Mutational analysis of a minibinder against Fas apoptotic inhibitory molecule b

The target is Fas apoptotic inhibitory molecule b from Bilateria, possibly a single domain of the full protein. Its site consists mainly of strands and loops, which face two helices of a 68-residue binder. All structures and binding outcomes described here come from computation, and none has been measured.

Target sequence: MSGDIVGAWDVSLSDGLYRIEFEHGSTTGKRVIYINGKEVLRRDWMFKLVGKETFPVGCTDAKATITIEAITGFSYEYTLEINGKSLQTFLDNRSKISKTWVMKLDGADYRIVLEKDTMDVWCNGQKLETMGEFTENGSETHFALGDHECYIKATTSGRKRNGIVHSLLVDGIRIEEAIE

Starting binder: NEEKQAKLELFLEIFELFYRKFTRKLQAALKRNGGSKRAQNKYEKKAAKIDKRMRAQFAKIMAKLAAQ

Backbone model:
């Protein structure tokens, strides 16, 4: 299975992390797509050896497209787009409008994502119910993780160039941003 | 001055984001219960309370910024 993979990509979304793996038969036109190891598409034979496959990723509105292009002979190039953008462009755009924290609480792993343009907060693939309030220096978005009291503090710096700075606090302790 | 103006603009941005989120939540609740007049009245009353609270909080912050 893994020996037949010709393309692999890692996609970060608000609801989770997704590894997309692609199999392609250079003479049969076989196409198999795996998301996090689960087969989501199979074509055992295709007359056309090149072309595109479009499929959903995750539980948001993200759509992936794998493009198969011929180089020479039966040699191919494989690229991934998300919502019509190259993967790199999509991920770069996401890094500007979202912020992610990863932490361990009571032995369990948590991935918290703030979508800056909606103020929605995700925890391990589920959108959380939150309560927002204004403060003298910005705002706080409050939520609970079990018995843990959490909030994301939005701070206005007085400099427009710096924008709004977001920090996650869990039981009063600041959590460092994760890079994805 | 420039610092005060920058803080004001960022607070307005935050207010707009919270208000849009509040509006989306209200619209979703009405859609789920849109066929029931009783449910619509309940959500509209809740919405009016939240709207008043958000505007009062924002006004307090604006007054504090003007005093700085």
């Amino acid at each position: 299975m893994s020996g037949d993979i010709v393309g692999a990509w890692d996609v970060s979304l608000s609801d989770g992390l997704y590894r997309i793996e692609f199999e392609h038969g250079s003479t049969t036109g076989k196409r198999v797509i795996y998301i996090n190891g689960k087969e989501v598409l199979r074509r055992d034979w295709m007359f056309k050896l090149v072309g595109k496959e479009t499929f959903p990723v995750g539980c948001t509105d993200a759509k992936a497209t794998i493009t198969i292009e011929a180089i020479t002979g039966f040699s191919y190039e494989y690229t991934l787009e998300i919502n019509g953008k190259s993967l790199q462009t999509f991920l770069d755009n996401r890094s500007k409008i979202s912020k992610t924290w990863v932490m361990k609480l009571d032995g369990a792993d948590y991935r918290i994502v703030l979508e800056k343009d909606t103020m929605d907060v995700w925890c391990n693939g589920q959108k959380l119910e939150t309560m927002g309030e204004f403060t003298e220096n910005g705002s706080e978005t409050h939520f609970a993780l079990g018995d843990h009291e959490c909030y994301i503090k939005a701070t206005t710096s007085g400099r427009k160039r710096n924008g709004i700075v977001h920090s996650l606090l869990v039981d009063g302790i600041r959590i460092e941003e994760a890079i994805e | 001055n420039e610092e005060k103006q920058a803080k004001l603009e960022l607070f307005l941005e935050i207010f707009e984001l919270f208000y849009r989120k509040f509006t989306r939540k209200l619209q979703a609740a009405l859609k789920r219960n849109g066929g029931s007049k009783r449910a619509q009245n309940k959500y509209e009353k809740k919405a009016a309370k939240i709207d008043k609270r958000m505007r009062a909080q924002f006004a307090k912050i604006m007054a504090k910024l003007a005093a700085q």

Residues numbered above 100 belong to the target, and all others to the binder. Binder helix 1 runs from target K160 past F134 to D120, while helix 2 lies against target F134, T135 and E136. The starting design is the current lead as the trials begin.

Trial 1 combines F11->N, I14->E, K21->E and Q57->N, and computed binding goes down sharply. The variant has no reliable pose, so only the old contacts offer clues. F11 lay against the E136 to G138 loop, I14 against F134, G138 and I164, and Q57 against F134, while K21 formed a salt bridge with D120. Placing acids in a nonpolar patch and beside an aspartate is plausibly costly.

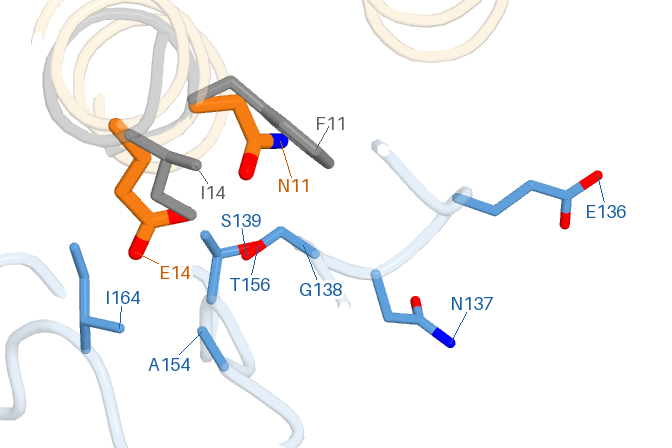
I14->E and F11->N, laid onto the earlier pose near target E136, G138 and I164, with old side chains gray, new ones orange and target residues blue. These views use one predicted model apiece and draw its polar contacts as dashes; the text follows the consensus of the predictions, so the two can differ.

Trial 2 introduces A6->L, L10->M, K25->R and K64->L, and ranks about level with the current lead, which stays. L6 extends its contact to R159, M10 trades G163 for G138, and R25 pairs with E129. L64 gives up the salt bridge to E136 but touches F134 and T135. Gains and losses may cancel.

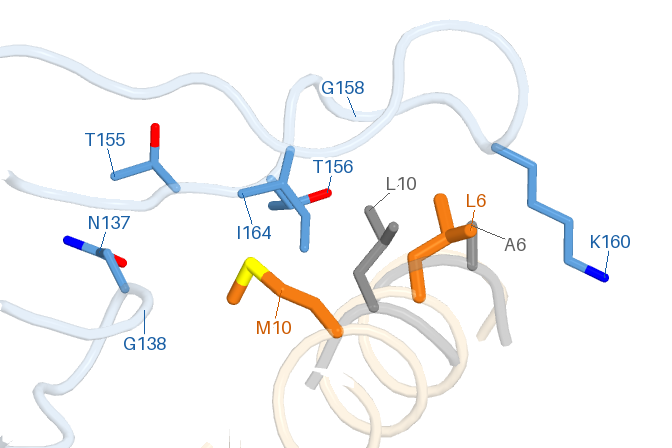
L10->M and A6->L near target G138, T156, K160 and I164.

Trial 3 tests M54->A in helix 2, which scores below the current lead. Both side chains only graze F134, so direct contacts explain little. I61 loses its contact with T135, hinting that methionine helps position the helix.

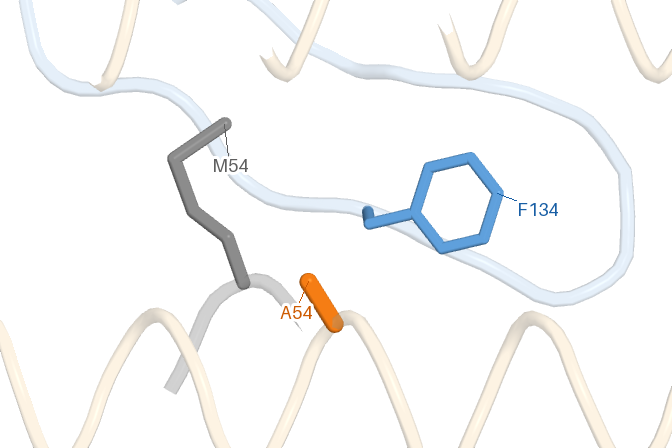
M54->A beside target F134.

In trial 4, with K7->S, F11->N and K25->T, predicted affinity falls. S7 hydrogen bonds to T156 and N11 to the G138 backbone, while T25 makes no lasting contact. The new bonds apparently do not repay the packing lost by the F11 ring, or that of I14 and I61 against F134.

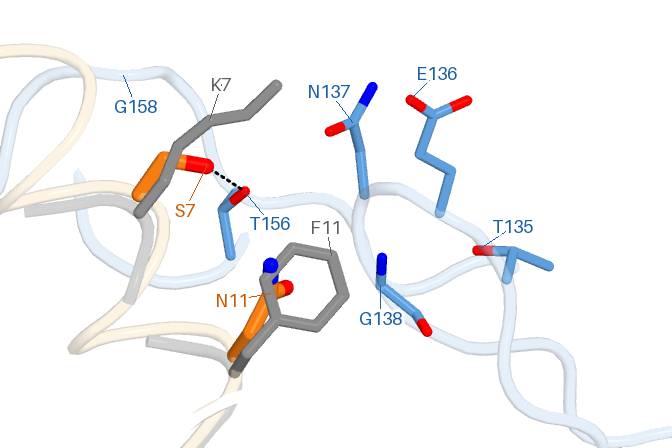
F11->N and K7->S near target N137, G138, T156 and G158.

Trial 5 makes F15->W, R20->E and Q57->R, a set predicted to be severely damaging. No dependable pose emerges. F15 and Q57 both rested on F134, which larger side chains may crowd, whereas R20 had no stable target partner. The cause cannot be assigned to one mutation.

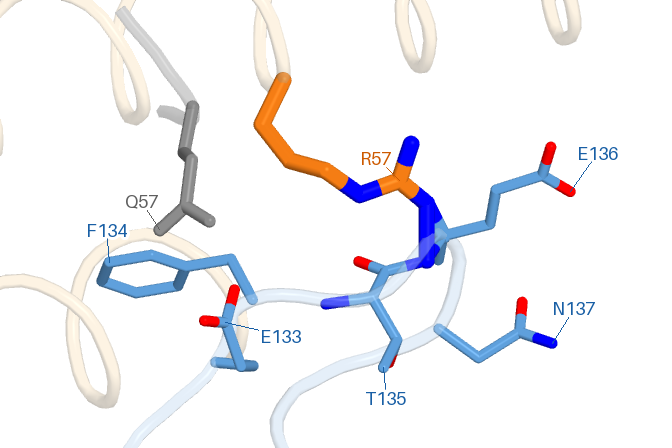
Q57->R near target E133, F134 and T135.

Trial 6 makes the single mutation I61->S and ranks worse. Isoleucine packed against F134 and T135, whereas serine hydrogen bonds to the T135 backbone. F58 now reaches F134, but A6 loses G158 and L10 loses I164. In this background, the polar bond seems a poor exchange for the packing.

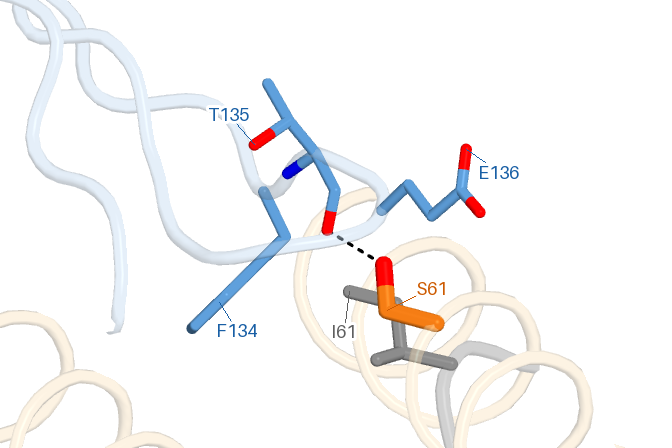
I61->S beside target F134, T135 and E136.

With F11->M, L17->R, F18->Q and K64->R in trial 7, computed binding goes up. R17 keeps the contact with M119 and adds a salt bridge to D117. Q18 still lies against F134 and now hydrogen bonds to S139 and T141. M11 shifts from E136 toward T156, and R64 preserves the E136 salt bridge. Matching the target's polar groups while retaining packing is a likely benefit, although no mutation is isolated. All four enter the current lead.

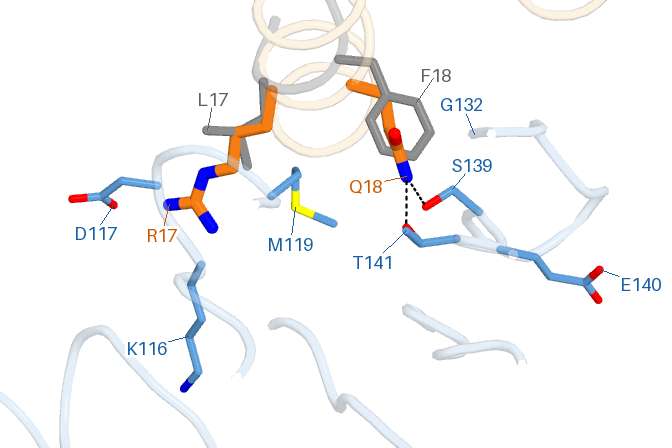
F18->Q and L17->R near target D117, M119, S139 and T141.

Trial 8 combines K7->E, L10->D, K31->R and Q57->I, and scores below the new lead. E7 exchanges a hydrogen bond to N137 for packing on T156, and position 31 remains off the interface. D10 keeps the leucine's neighbors but brings a charge against I164. I57 loses the packing and backbone hydrogen bond that glutamine had with F134, and F58 and I61 also leave that ring. The misplaced charge and the uncovered ring could both contribute.

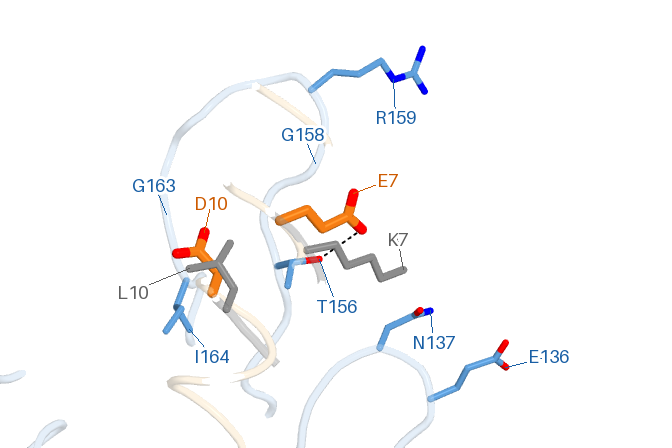
L10->D and K7->E near target N137, T156, G163 and I164.

Trial 9 applies I14->M, R20->D and Q57->W, and predicted affinity falls steeply. M14 leaves F134 and reaches A154, T155 and T156. W57 packs on F134 and T135, with its backbone hydrogen bond now going to T135. D20 loses a faint contact with D117 and may repel that acid. The contacts do not clearly account for so large a drop.

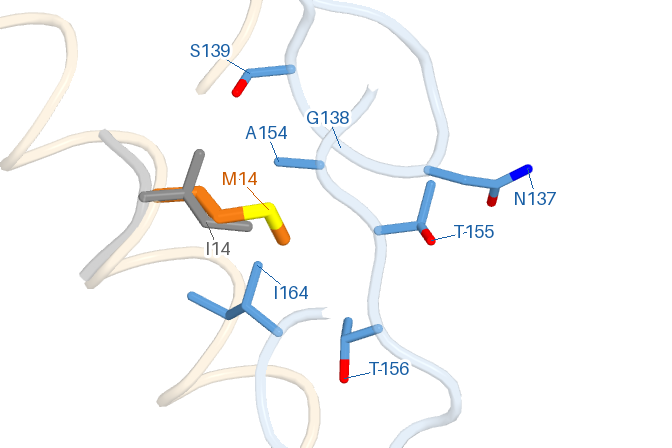
I14->M near target G138, A154, T155 and I164.

Trial 10 changes only F15->L and ranks far worse. The variant cannot be placed on the target with confidence. F15 packed against F134, and since leucine is also hydrophobic, the size or flat shape of the phenyl ring probably matters.

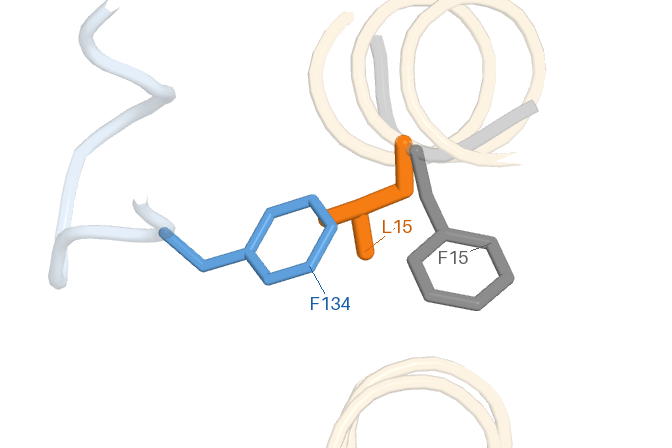
F15->L beside target F134.

Trial 11 brings together K7->E, F22->L and I61->S, a combination predicted to be advantageous. E7 trades its N137 contact for packing and a hydrogen bond with T156. L22 reaches G132 and F134, where phenylalanine had no steady contact. S61 gives up packing on F134 and T135 and bonds to the E136 backbone. I61->S was unfavorable alone in an earlier background, and K7->E appeared in a losing set, so either context matters or L22 outweighs their cost. All three are carried forward.

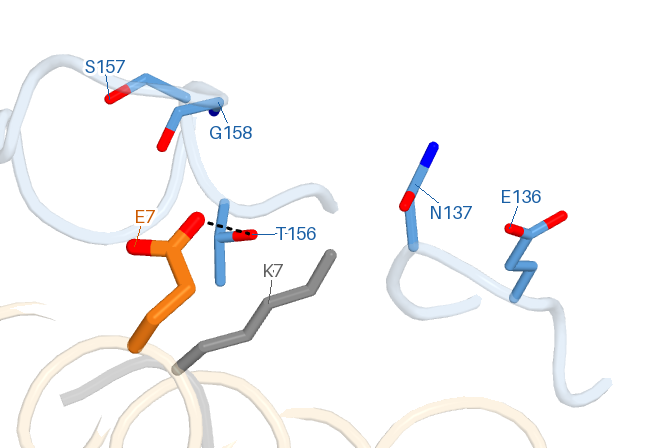
K7->E near target N137, T156 and G158.

In trial 12, K45->A is predicted to be tolerated, with essentially no change in rank. Neither residue at this helix 2 position engages the target, and the extra packing of M11 on G138 and T156 brings no evident benefit. The current lead keeps K45.

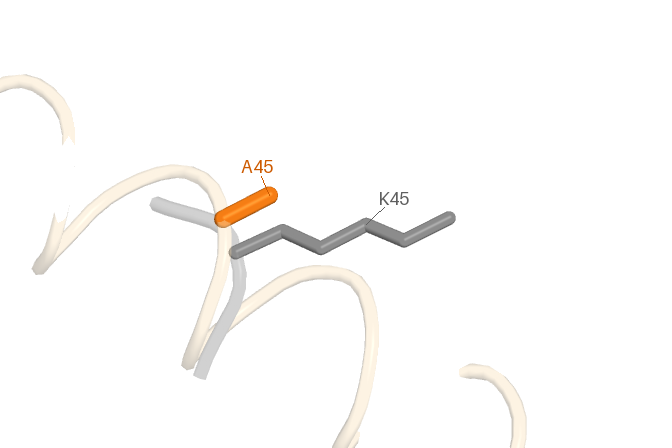
K45->A, with no target residue close enough to be drawn.

Trial 13 tests L22->Y, R24->H and R64->K, and computed binding goes down. Y22 loses contact with G132 and F134, recalling the earlier phenylalanine. H24 forms neither the salt bridge to D120 nor the hydrogen bond to the T118 backbone. K64 still pairs with E136, which points toward the other two mutations as the likelier causes.

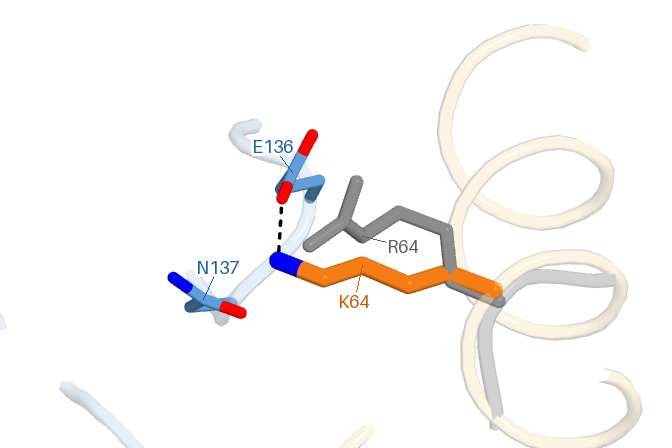
R64->K near target E136 and N137.

Trial 14 makes K25->Q alone, and the variant scores above the current lead. Lysine formed a salt bridge with E129, whereas glutamine hydrogen bonds to both the backbone and side chain of T130. M11 also gains contact with T156. An amide can donate and accept hydrogen bonds, which may be worth more here than the ion pair. Q25 is retained.

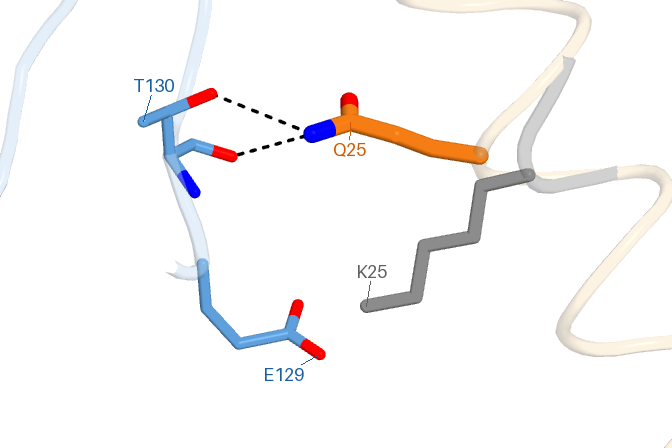
K25->Q beside target E129 and T130.

Trial 15 introduces E7->P, R17->F and R53->P, and predicted affinity falls substantially. P7 loses the hydrogen bond to T156, F17 still touches M119 but cannot pair with D117, and P53 loses slight contacts with G132 and F134. Proline lacks a backbone amide hydrogen, so one in each helix may also distort the binder.

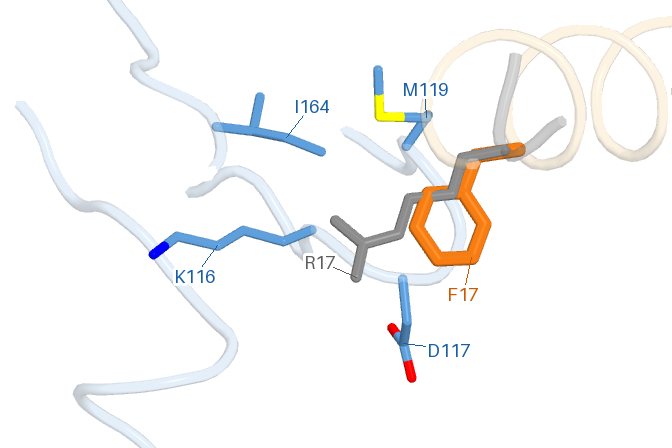
R17->F near target K116, D117 and M119.

The best design is therefore that of trial 14, carrying K7->E, F11->M, L17->R, F18->Q, F22->L, K25->Q, I61->S and K64->R. It ranks far better than the start, and its interface is predicted with confidence.

Final binder: NEEKQAELELMLEIFERQYRKLTRQLQAALKRNGGSKRAQNKYEKKAAKIDKRMRAQFAKSMARLAAQ

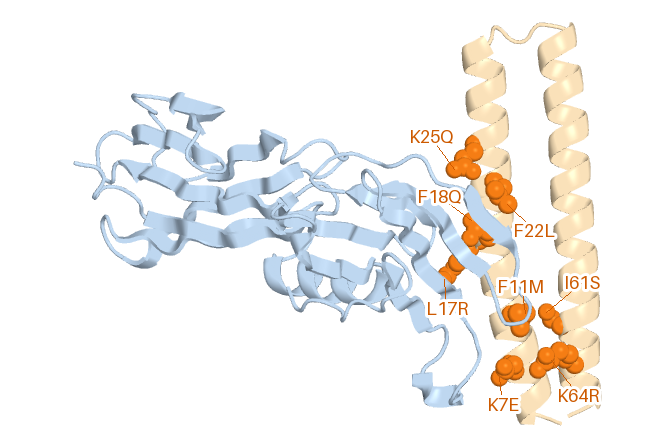
The final complex, with the target pale blue, the binder pale orange and side chains that differ from the start as orange spheres.

The predictions favor a binder that surrounds target F134 with close packing, supplied here by F15, Q18, L22, I50, M54 and Q57. Single mutations support phenylalanine over leucine at 15 and methionine over alanine at 54. Further along helix 1, nonpolar side chains at 10, 11 and 14 cover the surface around target G138, T156 and I164.

Around this core, the predictions favor basic residues at 17, 21, 24 and 64, facing target D117, D120 and E136. Glutamine suits position 25, opposite T130, and appears to suit position 18, opposite S139 and T141. E7 and S61 supply further hydrogen bonds, but their individual benefit is unproven.

Features to avoid, inferred mostly from combined mutations, are acids at 10, 14, 20 or 21, asparagine at 11, an aromatic ring at 22, replacement of Q57 and proline within the helices.